The target is an acetyltransferase from Bacilli, a type of enzyme that transfers acetyl groups onto other molecules.

Target sequence: MMIIHPLAPYRQQVVPLFQRLWGATDMVVSSGQYDIRNLDGFVAVVEQQIVGVLSYVIKPDELEIISLDSLRPNQGIGSQLMHAAEQLVQEQQLQRIAVITTNDNLHALAFYQKRGYQIRAVFPDAVAKARAIKPEIPLVAENGLLIRDELQLAKKIQE

The binding site spanned helices, strands and loops, mixing hydrophobic patches with charged side chains and exposed backbone. The binder was a 63-residue miniprotein with three helices.

Starting binder: DEEMRRIVEKVLKKLRARGPSFINNPGLRETWREMFEAEGVTDEEELERYVDALFELIIEAAQ

Backbone model:
């Protein structure tokens, strides 16, 4: 049975997971620079094992998802984490929920759009800033697309 | 085996090069399959073995 928990009590488990998977704890996107060691979020847990992580920041009118990682297929992990984040947006009376992903991340683009998110802003060539810090970021993704731009998707939760 | 370990380590290195700063991927397992396919692992049973091996490597580190 999967249970969604606040991230903070699980931070000691989440930080090493990020290090193993991504080699770093910090995240750089057009909206800012963030670190999983300092972010609020949710974790999905099955049999005492973390199977998904969502991290966010709250801004004046919106919750911005900083990362969403689903480690197992076909278990609705991403959907349940998103539901928890959207519930928080309603409870906090925020206007919308937003997320930034890259142009090459077709799975993420499909995932969010299917859930009612729409492209709200485009940051052409925004990955160049991250590549200046981390030159090893490849120019081309495995699917053949350039890793170049950032796209902000957003969903209005309240009027 | 040793060939599988080599390819799994190679894919993990590529994932780390991408980093969390631009990968927000609720379908991350599909991304892993694509990366293994790019390494020449095309048999469906082999793909599942490789993806499972990467998952176990990542989860072991979280303990």

None of these binders was made or tested in a lab, so all structures and binding effects are predictions. Each variant mutated the best binder so far, called the parent.

## Variant 1: Met35Arg

Met35Arg gave a poorer predicted binder. The methionine, in the binder's second helix, had rested against target Glu142. Arginine might seem a natural partner for that acid, but the variant could not be placed confidently on the target, leaving the cause unclear.

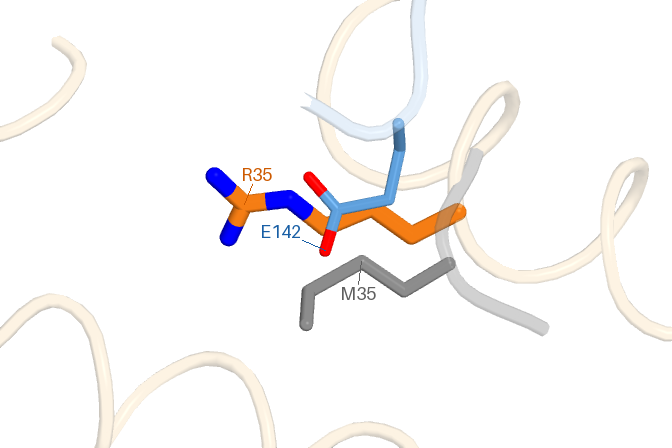
Met35Arg beside target Glu142, with the old side chain gray, the new one orange and the target blue. Here and below, any dashes link polar atoms that lie close in one sampled model; some don't hold up in repeat predictions, and the text doesn't count them.

## Variant 2: Arg16Gln

With Arg16Gln, the modelled interaction got stronger. This first-helix arginine had hydrogen-bonded to the backbone of target Arg20, bringing two positive charges close together. Glutamine kept that bond and the packing on target Trp22 and Gly23, so the gain probably came from removing repulsion. This became the parent.

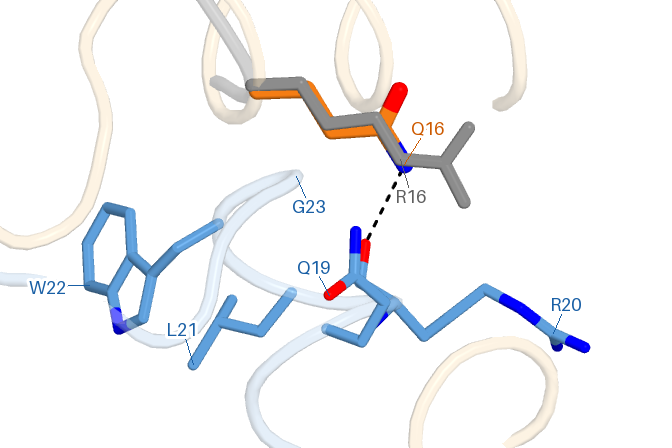
Arg16Gln with target Arg20, Trp22 and Gly23.

## Variant 3: Gln16Glu

Gln16Glu was expected to hurt badly. Glutamate still lay against target Trp22 and Gly23 but lost the hydrogen bond to the target's Arg20 backbone. Unlike glutamine and arginine, a charged glutamate side chain has no hydrogen to donate to a carbonyl, which may explain the drop.

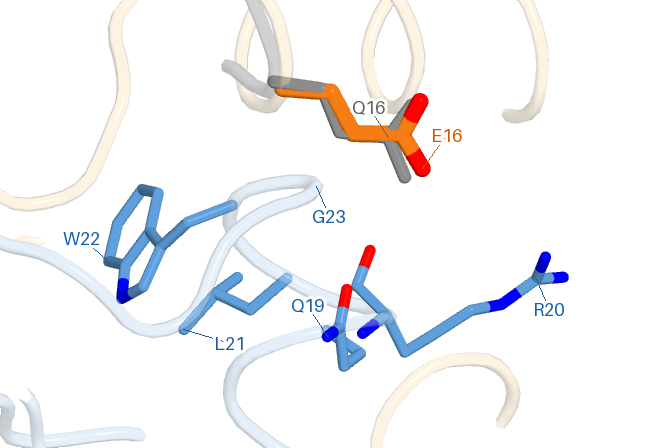
Gln16Glu beside target residues Gln19 through Gly23.

## Variant 4: Ala62Tyr

Ala62Tyr made the modelled interaction much weaker. Near the end of the third helix, both side chains touched target Gln13 and Leu17, but with tyrosine, binder Leu57, Ile58 and Ala61 each lost a contact. The ring may have kept the helix from settling closely.

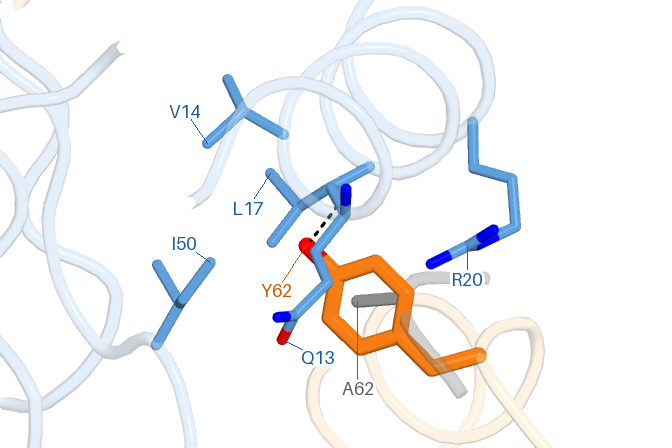
Ala62Tyr with target Gln13, Leu17 and Arg20.

## Variant 5: Arg18Phe

Predicted binding weakened with Arg18Phe. At the end of the first helix, arginine had formed a salt bridge with target Asp104. Phenylalanine kept the packing on target Ile147 and added Pro138, but this apparently could not make up for the lost charge pair.

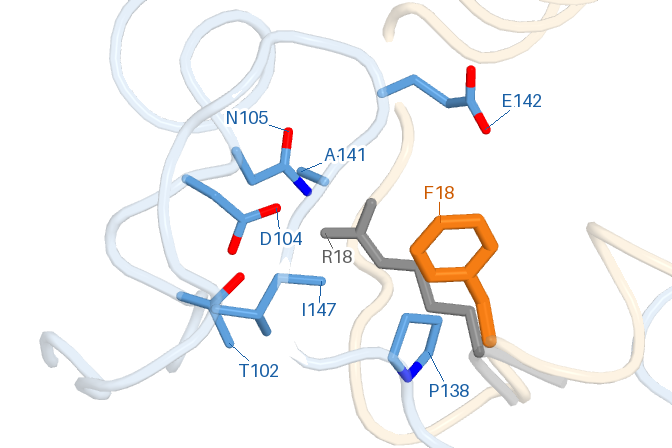
Arg18Phe with target Asp104, Pro138 and Ile147.

## Variant 6: Ala61Leu

The Ala61Leu variant was a poorer predicted binder. The third-helix alanine had nestled against target Pro16 and Arg20. Leucine engaged only the arginine, adding a backbone hydrogen bond, while binder Leu12 and Leu57 lost their contacts with it. Extra bulk seemed to unsettle this patch.

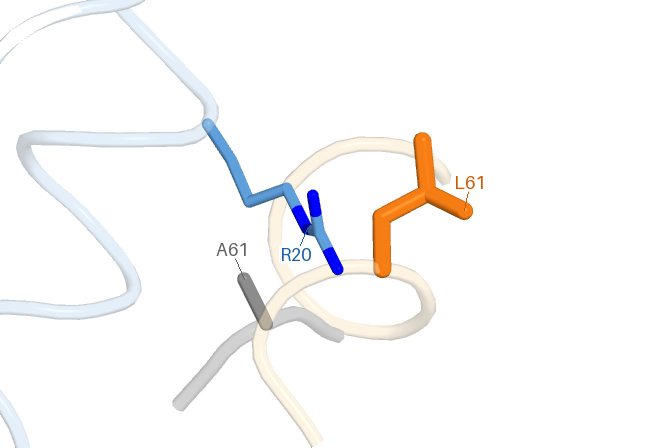
Ala61Leu near target Arg20, with the old binder overlaid on the new pose.

## Variant 7: Gln16Glu and Phe22Ile

Together, Gln16Glu and Phe22Ile were expected to hurt severely. In the parent, binder Gln16 bonded to the target's backbone, while Phe22, in the binder's loop, had no consistent partner. The variant had no reliable pose to interpret. Gln16Glu had already fared badly alone, so isoleucine's share was unknown.

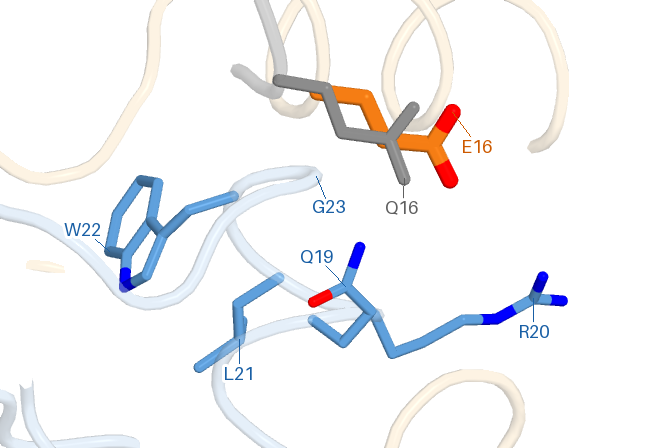
Gln16Glu with target Arg20, Leu21 and Trp22.

## Variant 8: Phe22Gly

Phe22Gly strengthened the modelled interaction. Where phenylalanine had made no lasting contact, glycine formed backbone-to-backbone hydrogen bonds with target Val28 and Thr102. Its flexibility may have let the loop approach these strands. The mutation was carried forward alongside Arg16Gln.

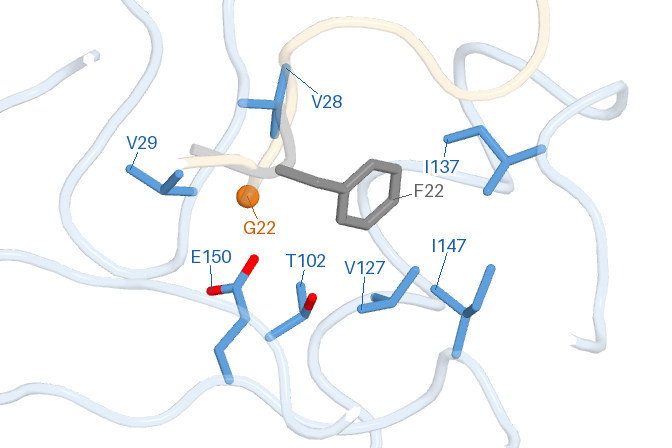
Phe22Gly with target Val28, Val29 and Thr102.

## Variant 9: Ala17Phe and Gly22Val

Combining Ala17Phe with Gly22Val produced a poorer predicted binder. Position 17, in the first helix, traded a backbone hydrogen bond to target Lys134 for packing on Glu136. The valine touched target Ile137 and kept a bond to Thr102, but lost the one to Val28. Either lost bond could have mattered.

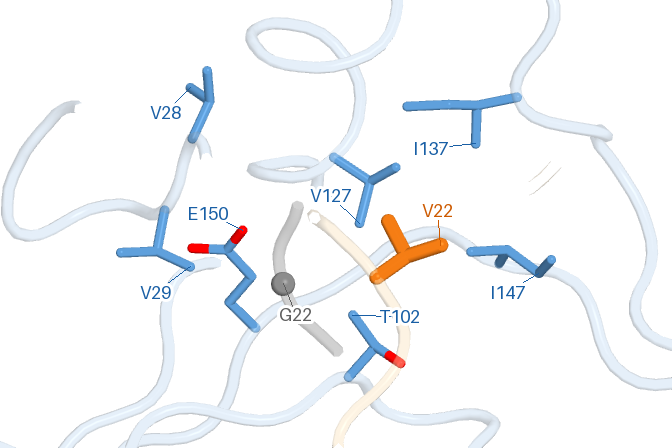
Gly22Val with target Val28, Thr102 and Ile137.

## Variant 10: Ile23Ser and Ile59Ala

The pair Ile23Ser and Ile59Ala was expected to help. In the loop, isoleucine had leaned on target Trp22, whereas serine met target Ser67 and hydrogen-bonded to Asp69, polar partners suited to a hydroxyl. In the third helix, alanine gave up most of the contact with target Gln49. Their contributions could not be separated, and both entered the parent.

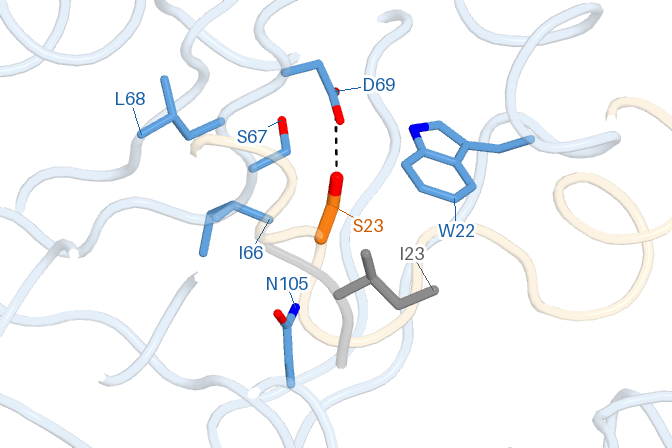
Ile23Ser with target Trp22, Ser67 and Asp69.

## Variant 11: Lys14Gly and Leu15His

The modelled interaction got weaker with Lys14Gly and Leu15His. Glycine removed a salt bridge to target Glu142 and may have loosened the first helix. Histidine kept leucine's contact with target Trp22, adding packing on target Leu21 and a hydrogen bond to its backbone. The lost salt bridge was a plausible cause, though neither mutation was tried alone.

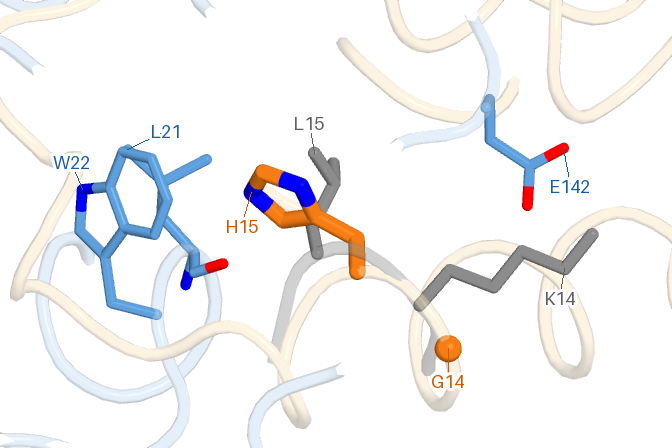
Lys14Gly and Leu15His with target Leu21, Trp22 and Glu142.

## Variant 12: Gly19Tyr

Gly19Tyr yielded a far poorer predicted binder. The loop glycine had only grazed target Trp22 and Lys134. Tyrosine packed against target Trp22 and Met27, but binder Pro20 lost its hold on target Phe18 and Trp22, suggesting that the ring displaced a useful neighbour.

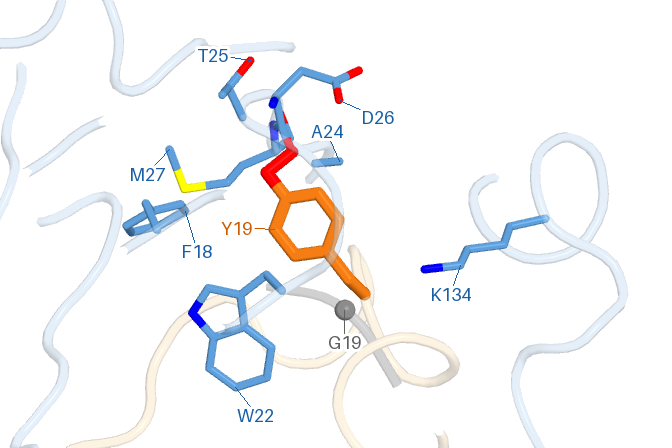
Gly19Tyr with target Phe18, Trp22, Met27 and Lys134.

## Variant 13: Gly22Tyr

Gly22Tyr left predicted binding about the same. In this parent, glycine merely brushed target Val29 and Thr101. Tyrosine reached target Val29, Thr102, Val127 and Ala130 and hydrogen-bonded to Glu150, while binder Gln16 and Arg18 each lost a hydrogen bond. Gains and losses may have cancelled, and glycine stayed.

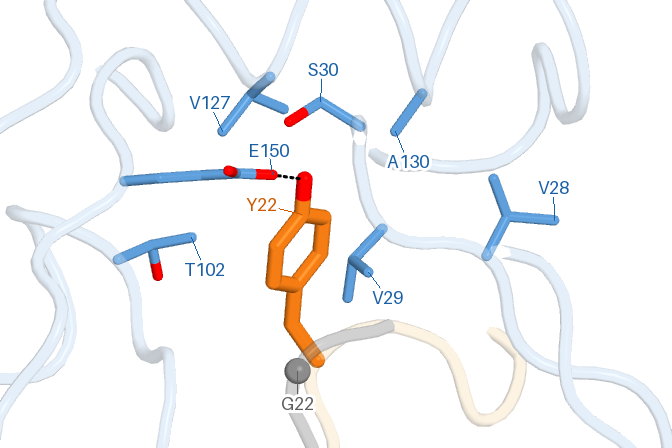
Gly22Tyr with target Val29, Thr102, Val127, Ala130 and Glu150.

## Variant 14: Gly19Trp

With Gly19Trp, the modelled interaction weakened sharply. Glycine's glancing contacts became packing on target Trp22 and a backbone hydrogen bond to Lys134. Yet binder Pro20 again came away from target Phe18 and Trp22, reinforcing the idea that a large ring here crowded the loop.

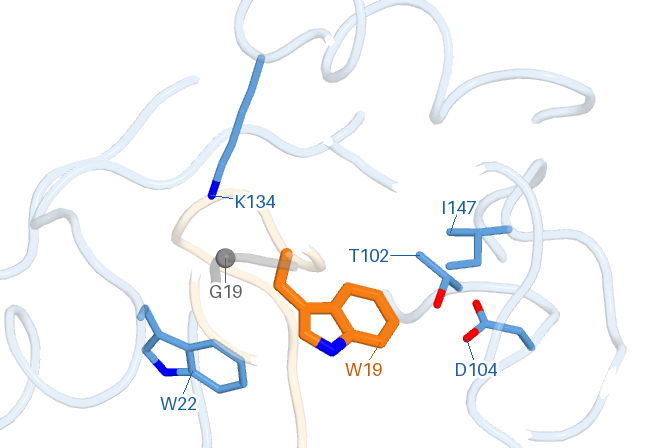
Gly19Trp with target Trp22 and Lys134.

## Variant 15: Leu28His and Arg29Leu

Leu28His plus Arg29Leu made a much poorer predicted binder. These second-helix residues had covered target Ser70, Leu71, Pro73 and Asn74. The binder shifted, placing histidine against target His107 and Ala108, and leucine against Ser70 and Phe111. Its loop lost hydrogen bonds to the target backbone at Ile100 and Leu68, a probably costly change that could not be assigned to either mutation alone.

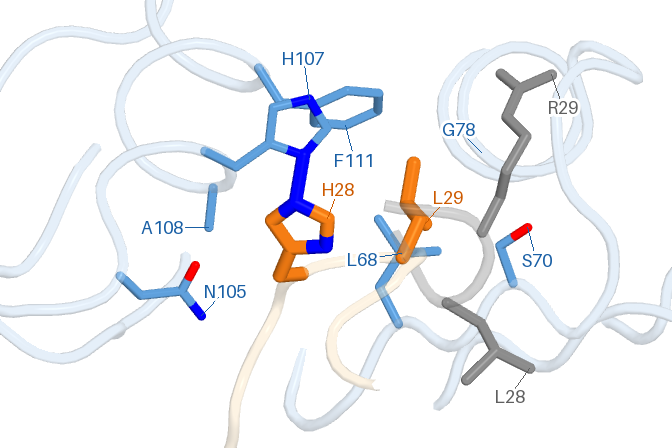
Leu28His and Arg29Leu near target Ser70, His107 and Phe111, with the old binder overlaid on the new pose.

## Variant 16: Ile58Tyr

Ile58Tyr was expected to hurt a great deal. The third-helix isoleucine had sat on target Leu17 and Leu21, a good hydrophobic match. Tyrosine left Leu21 and reached target Ile50 and Leu71, bonding to the Ile50 backbone. Binder Leu12, Phe55 and Leu57 each lost a contact, perhaps because the longer side chain disturbed the helix's fit.

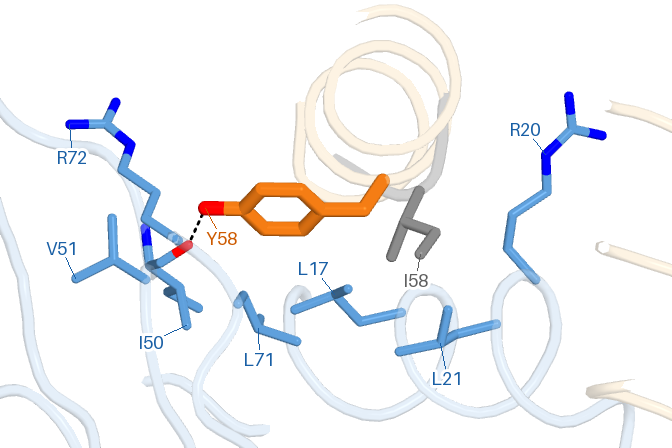
Ile58Tyr with target Leu17, Leu21, Ile50 and Leu71.

## Variant 17: Pro20Leu

Pro20Leu weakened the modelled interaction. Leucine preserved proline's packing on target Phe18, Trp22 and Met27 and added Thr25, while binder Phe55 lost touch with target Val51. These contacts offered no clear explanation, though proline's rigidity may have helped shape the loop.

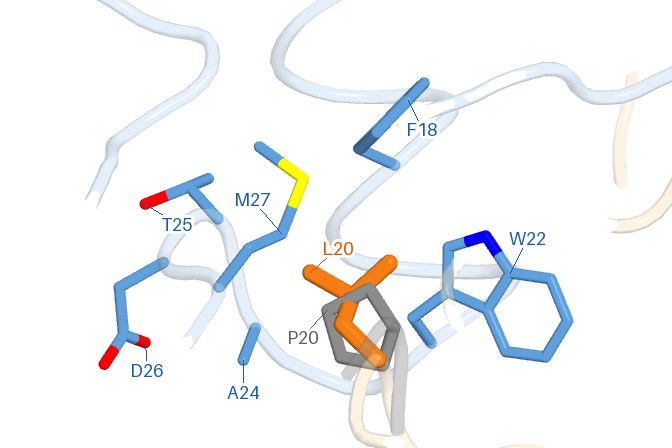
Pro20Leu with target Phe18, Trp22, Thr25 and Met27.

## The best design

Variant 10 was the best overall and a far better predicted binder than the start. It carried Arg16Gln, Phe22Gly, Ile23Ser and Ile59Ala.

Final binder: DEEMRRIVEKVLKKLQARGPSGSNNPGLRETWREMFEAEGVTDEEELERYVDALFELIAEAAQ

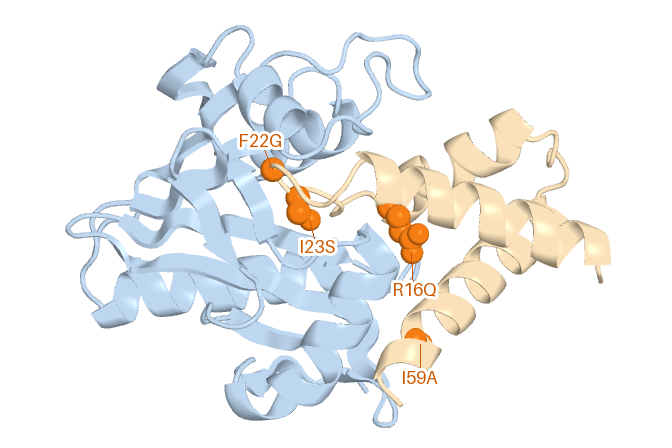
The final complex, with the target pale blue, the binder pale orange and side chains that differ from the start as orange spheres.

## What this target wants

In the binder's first helix, the predictions favored a neutral hydrogen-bond donor at position 16, where glutamine beat both arginine and glutamate. They also favored Arg18 opposite target Asp104 and, less certainly, Lys14 opposite target Glu142.

In the binder's loop, they favored Gly19 over large aromatics, leaving Pro20 against target Phe18, Trp22 and Met27. Binder position 22 was more permissive: glycine beat phenylalanine, but tyrosine later matched glycine. A small polar Ser23 facing target Asp69 was supported only together with binder Ala59. Binder Asn24 and Asn25 bonded to the target's strands, and replacing nearby Leu28 and Arg29 together broke those bonds.

In the third helix, the predictions favored aliphatic Ile58 on target Leu17 and Leu21, with small alanines at binder positions 61 and 62. Above all, they argued against added bulk at positions 19, 58, 61 and 62, where larger side chains repeatedly cost neighbouring residues their contacts.